# Designing a nanobody against an actinomycete S1 domain protein

The target is an S1 RNA binding domain-containing protein from Actinomycetes, and the sequence used here may be just one domain of it.

Target sequence: MDEYAWPAGPEVPEPEAVRRSWAETVVALPVGSHVGGEVIGRQRFGVFIRVEGISNAVALAEITAMPRGMELPPLGAHVEGTVIDHAHHNHQVKIRLPV

Its binding site is formed mostly by strands and loops, and the binder is a 118-residue nanobody (VHH).

Starting design: EVQLVESGGRLVRTGGSLRLSCAASGSISNIDYMGWFRQAPGKEREVVALIRIYEGATWHADFVKGRFTISRDNAKNTVYLQMNSLKPEDTAVYYCAAIDFLRRRAYWGQGTQVTVSS

On the target, the site includes an N-terminal stretch (W6, P7, P13, P15), hydrophobic residues (F45, F48, L60, I63) and polar or charged ones (R44, E62, T64, D85, H89, N90, Q92, K94). Numbering is sequential along each chain and follows no antibody scheme.

All structures and binding effects described here are computed, and none is measured. Each round makes one or more binder mutations in the baseline, the best design so far.

## CDR2 and CDR3 against the strands and loops

Round 1. Would ordering R105K be expected to give me a better binder than I have now?

Result: No, an equivalent one, so the starting design remains the baseline. Arginine and lysine at this CDR3 position both only graze target W6, and the swap preserves the positive charge.

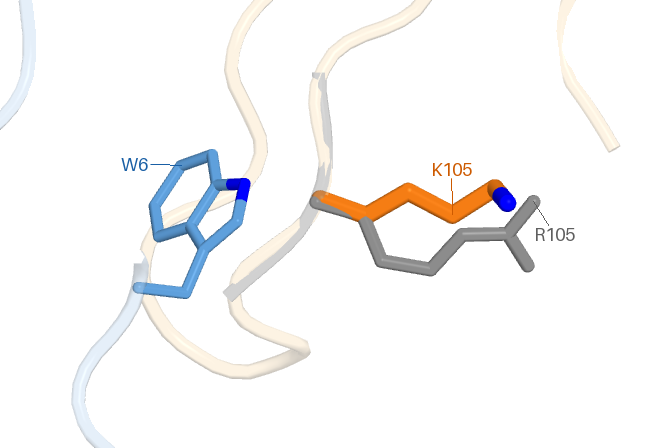
R105K beside target W6, with the old side chain in gray, the new one in orange and the target in blue. These views use one predicted model apiece and draw its polar contacts as dashes; the discussion ignores those that don't recur across predictions.

Round 2. Is the predicted effect of R52N/A106D on affinity positive, negative, or null?

Result: Positive, and both mutations enter the baseline. In CDR2, R52 forms a salt bridge with target E62 but lies near the like charge of target K94. Neutral N52 hydrogen-bonds to that glutamate, plausibly without the repulsion. CDR3 position 106 only brushes target W6 either way. Binder Y33 and L50 gain packing against target F45, while the framework loses a hydrogen bond to target R44 and a contact with target I63. Neither mutation can be credited alone.

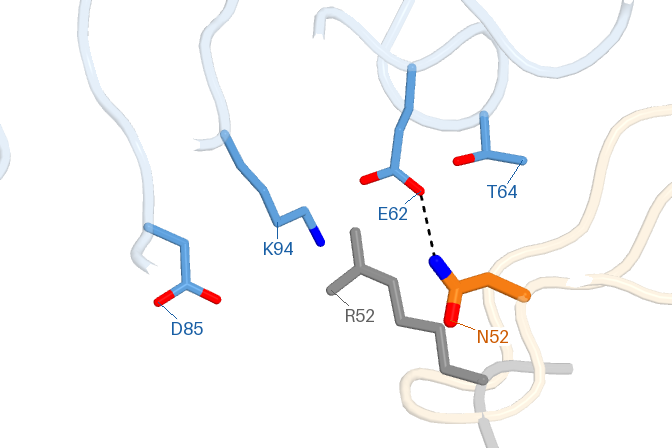
R52N with target E62, T64, D85 and K94.

Round 3. Which label fits the prediction for L102K: beneficial, detrimental, or neutral?

Result: Detrimental, and the mutation is dropped. In CDR3, L102 rests against target N90, whereas lysine finds no lasting partner. Binder V47 also loses contact with target R44, and binder R104 with target P15. A long, charged side chain may be hard to accommodate here.

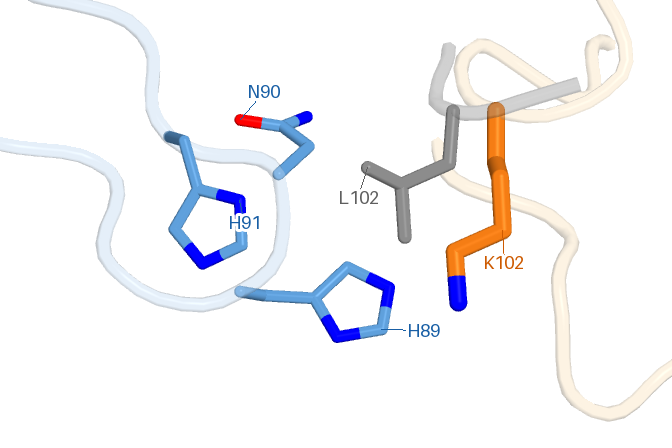
L102K with target H89, N90 and H91.

Round 4. Does Y54T represent an improvement in predicted binding?

Result: No, it is neither better nor worse, and the baseline stands. The CDR2 tyrosine lies against target H89, a contact the shorter threonine does not maintain. Binder A57 picks up a contact with target T64, which may compensate.

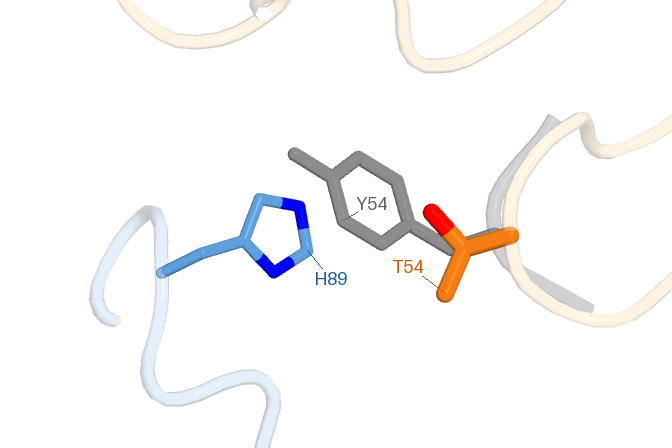
Y54T beside target H89.

Round 5. Relative to the baseline, is N52V modelled as a tighter or a looser binder?

Result: Far looser, so N52 stays. Valine's side chain cannot hydrogen-bond to target E62 and only skims target K94. New binder contacts with target R44 and I63 do not rescue it. A nonpolar, branched group probably suits this charged spot poorly.

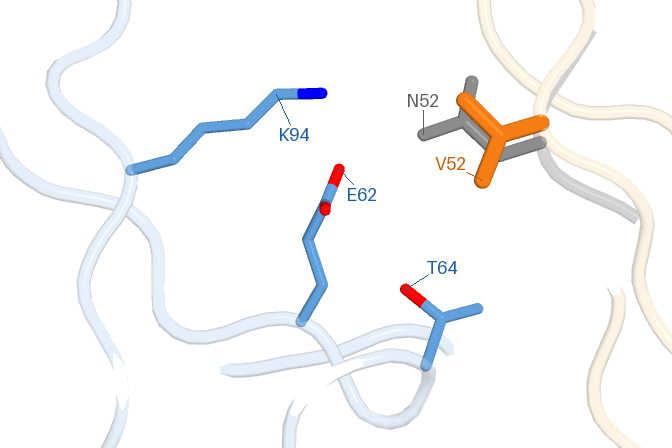
N52V with target E62, T64 and K94.

Round 6. Would ordering R104S be expected to give me a better binder?

Result: No, a worse one, and it is set aside. In CDR3, R104 lies across target W6, P7 and P15 and hydrogen-bonds to the backbone of target P7 and P13. Serine retains only the packing and backbone hydrogen bond with target W6, suggesting that reach matters here.

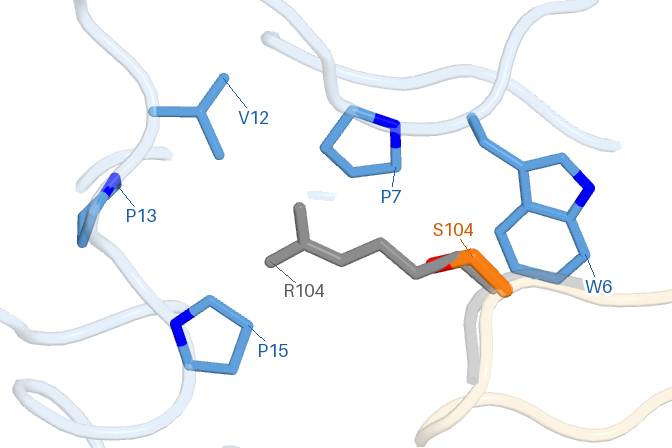
R104S with target W6, P7, V12, P13 and P15.

Round 7. Is the computed effect of T58L on affinity positive, negative, or null?

Result: Null, leaving the baseline unchanged. T58 in CDR2 hardly reaches target T64, and leucine makes no consistent contact. Binder R104 loses its backbone hydrogen bond to target W6 at no evident cost.

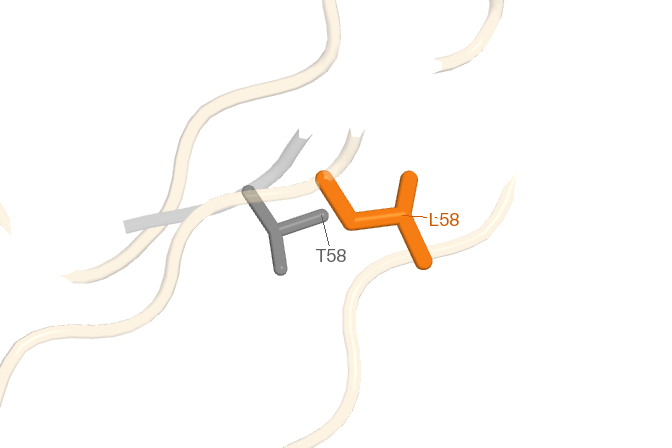
T58L, with no target residue near enough to be drawn.

## Around target F45, E62 and H89

Round 8. Is Y33R/Y54G predicted to be beneficial, detrimental, or neutral?

Result: Strongly detrimental, and neither mutation is kept. In CDR1, Y33 fits against target F45, E62 and T64 and hydrogen-bonds to the latter two. Arginine offers a salt bridge to target E62 but brings positive charge near target K94. G54 gives up target H89, while binder L50 and N52 lose their contacts with target F45 and E62. Since round 4 tolerates losing the Y54 ring, Y33R is the likelier cause, though glycine could also loosen CDR2.

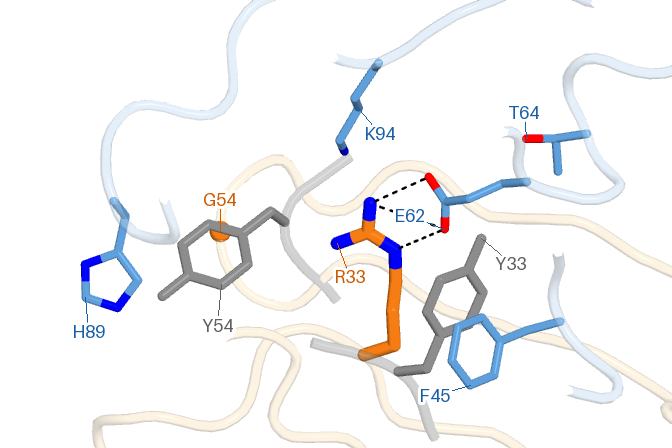
Y33R/Y54G with target F45, E62, T64, H89 and K94.

Round 9. Does F101L improve modelled binding to the target?

Result: No, it is about the same, and F101 stays. This CDR3 phenylalanine contacts target F45, L60 and N90. Leucine keeps those and adds target F48 and Q92. Other contacts come and go, and the losses include the hydrogen bond from binder N52 to target E62. The changes appear to cancel.

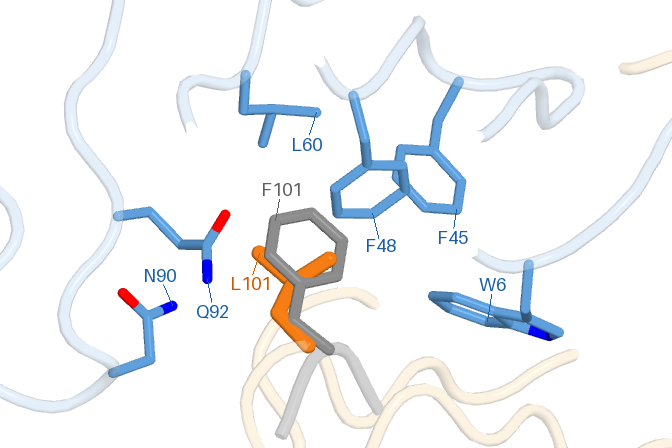
F101L with target W6, F45, F48, L60, N90 and Q92.

Round 10. Is D32Q/E55K predicted to bind more tightly or more loosely than the baseline?

Result: Much more loosely, so the pair is discarded. In CDR1, D32 hydrogen-bonds to target H89 and N90, while glutamine holds only the histidine. In CDR2, E55 forms a salt bridge with target K94, although it sits near the acidic target E62 and D85. Lysine pairs with target D85 instead. Binder D62 also loses its salt bridge to target R68, and binder R104 its packing against target P7 and P15. The new charge pair apparently cannot repay these losses, but each mutation's share is unknown.

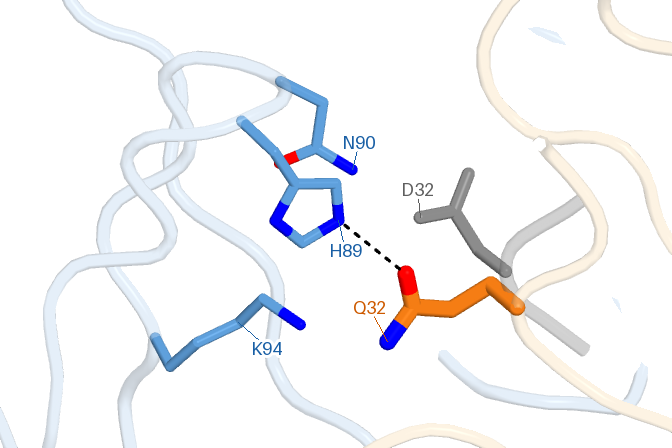
D32Q with target H89, N90 and K94.

## CDR3 and the target's N-terminal stretch

Round 11. Going by the predictions, would ordering R104G give me a better binder?

Result: No, a worse one, and the baseline holds. Glycine preserves the backbone hydrogen bond to target W6 but none of arginine's packing or other hydrogen bonds. As with serine, the backbone bond seems insufficient without a substantial side chain.

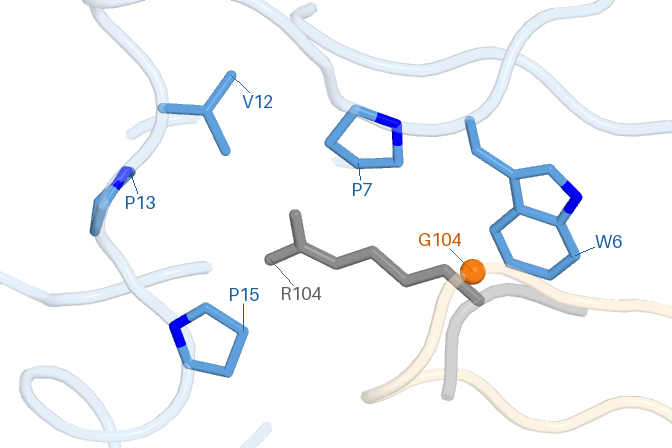
R104G with target W6, P7, V12, P13 and P15.

Round 12. Is the expected effect of T58V/R105L on affinity positive, negative, or null?

Result: Negative, so neither is carried forward. Before and after, binder position 58 only grazes target T64, and position 105 target W6. Both mutations replace polar side chains with hydrophobic ones, but the contacts do not explain the decline.

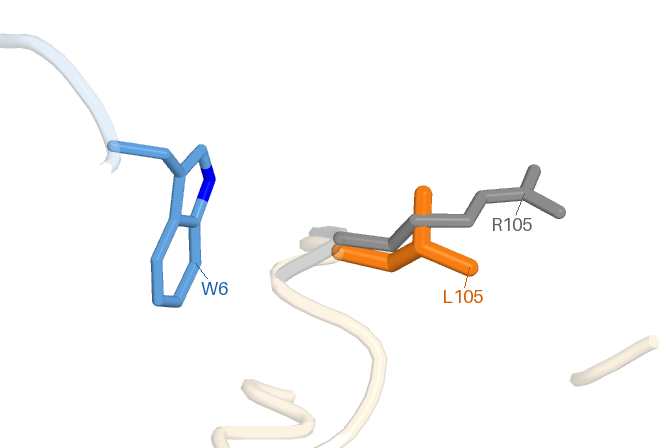
R105L beside target W6.

Round 13. Which label fits the prediction for L102G: beneficial, detrimental, or neutral?

Result: Beneficial, and G102 joins the baseline. Leucine's packing against target N90 gives way to glancing contacts with target P15, N90 and Q92. Binder A57 now meets target T64 and binder D106 settles against target W6, though binder R104 loses its backbone hydrogen bond there. Lysine and glycine both give up leucine's contact, with opposite outcomes, so the benefit may come from small size or flexibility that lets CDR3 adjust.

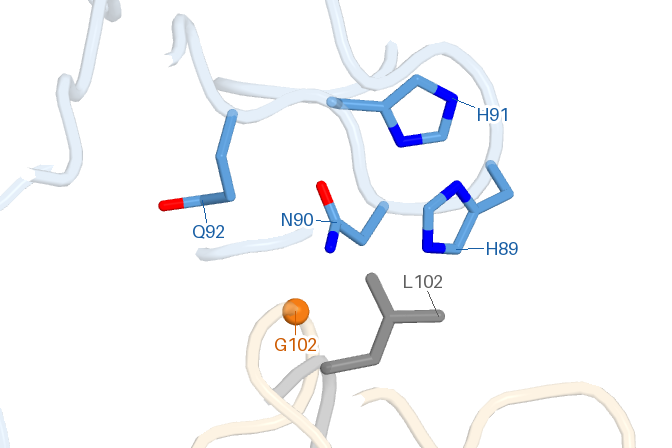
L102G with target H89, N90, H91 and Q92.

## CDR2 and its neighbouring loops

Round 14. With G102 in place, does Y54T represent an improvement in predicted binding?

Result: No, a regression, and Y54 is retained. Tyrosine's packing against target H89 shrinks to a faint touch. The same mutation is neutral in round 4, where binder A57 gains a contact with target T64. This baseline already has that contact, so perhaps nothing is left to offset the loss.

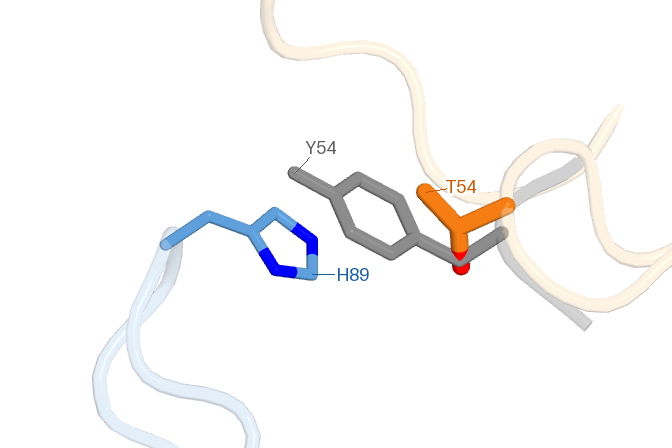
Y54T next to target H89.

Round 15. Relative to the baseline, is N52R/F101Y modelled as tighter or looser?

Result: Far looser, and both are rejected. R52 regains the salt bridge with target E62 and hydrogen-bonds to target T64, but again approaches the positive target K94. F101 contacts target F45, L60, E62 and N90, whereas tyrosine meets only target L60 and Q92. Charge repulsion and a hydroxyl that shifts the ring off target F45 are both plausible causes, and this round cannot separate them.

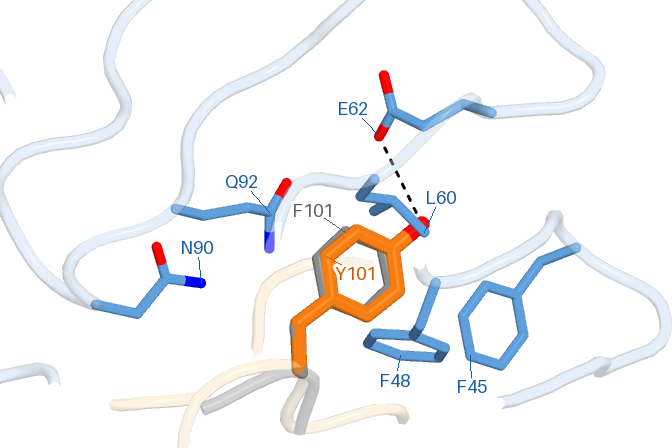
F101Y with target F45, F48, L60, E62, N90 and Q92.

Round 16. Would ordering L50M be expected to give me a better binder?

Result: No, a much worse one, so L50 stays. Both side chains at this CDR2 position lean on target F45. With methionine, however, binder Y33 loses its packing against target F45 and its hydrogen bond to target T64, and binder A57 also leaves that threonine. The longer side chain may displace its neighbours.

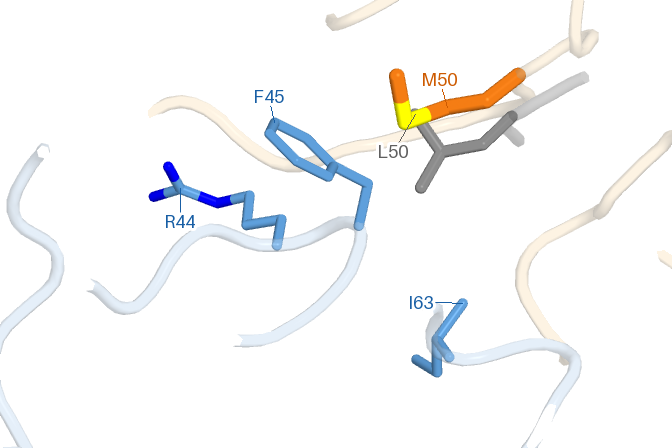
L50M with target R44, F45 and I63.

## The target's H89 and W6 loops

Round 17. Is the predicted effect of D32I/Y54L on affinity positive, negative, or null?

Result: Negative, and the baseline is unchanged. Both new side chains rest against target H89, but isoleucine cannot replace aspartate's hydrogen bonds to target H89 and N90. CDR3 also loses contacts with target L60, P13 and P15, while regaining a backbone hydrogen bond to target W6. The missing polar group at binder position 32 is a reasonable suspect, though it is not tested alone.

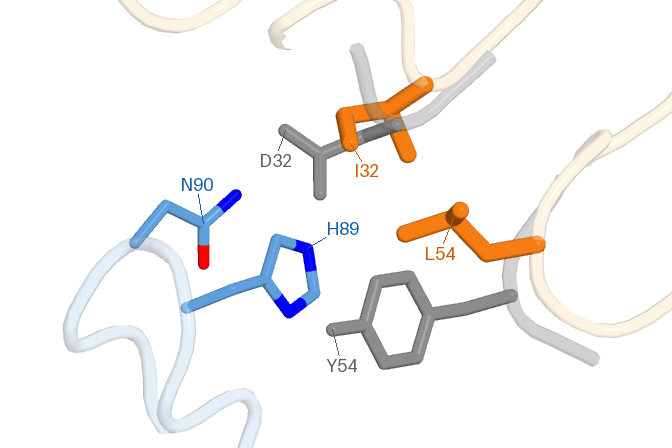
D32I/Y54L with target H89 and N90.

Round 18. Is R104Y computed to be beneficial, detrimental, or neutral?

Result: Beneficial, and Y104 enters the baseline. Tyrosine keeps arginine's packing against target W6 and P7, gives up target P13 and P15, and reaches target F48. Binder F101 gains a backbone hydrogen bond to target Q92. Taken with serine and glycine, this suggests that the position needs bulk more than charge, and that a ring suits these aromatic and proline neighbours.

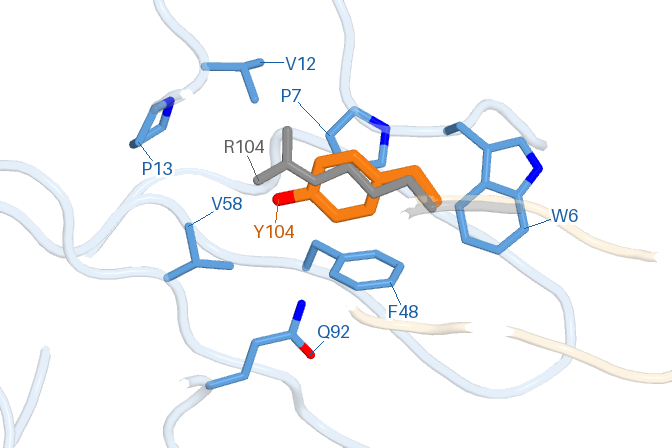
R104Y with target W6, P7, V12, P13, F48, V58 and Q92.

## The whole interface

Which design is best overall?

It carries R52N/L102G/R104Y/A106D. It is predicted to bind far better than the starting design, and its interface is modelled with confidence.

Final design: EVQLVESGGRLVRTGGSLRLSCAASGSISNIDYMGWFRQAPGKEREVVALINIYEGATWHADFVKGRFTISRDNAKNTVYLQMNSLKPEDTAVYYCAAIDFGRYRDYWGQGTQVTVSS

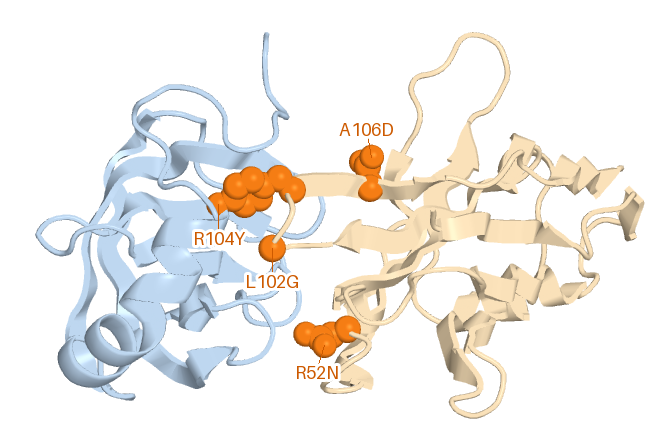
The final complex, with the target in pale blue, the binder in pale orange and the side chains that differ from the start as orange spheres.

What does this target want from a binder?

The predictions favor a hydrophobic cluster around target F45, built from binder Y33, L50, I99 and F101. Shape appears to matter: leucine is tolerated at 101, but methionine at 50 is very costly. Against target W6, P7 and F48, they favor a large side chain at binder position 104, with tyrosine the best of those tried, and glycine nearby at 102.

On the polar surface, they favor neutral hydrogen-bonding partners for target E62, supplied by binder Y33 and N52. The best design also keeps binder D32 bonded to target H89 and N90, binder Y54 against target H89, and binder E55 paired with target K94. The support for binder positions 32, 33 and 55 comes only from paired mutations.

The predictions disfavor valine at binder position 52, lysine at 102 and small residues at 104. Every pair that introduces a positive charge at 33, 52 or 55 also fares far worse, despite forming a salt bridge. Binder positions 58 and 105 hardly reach the target and tolerate the single changes tried, but making both hydrophobic together weakens predicted binding.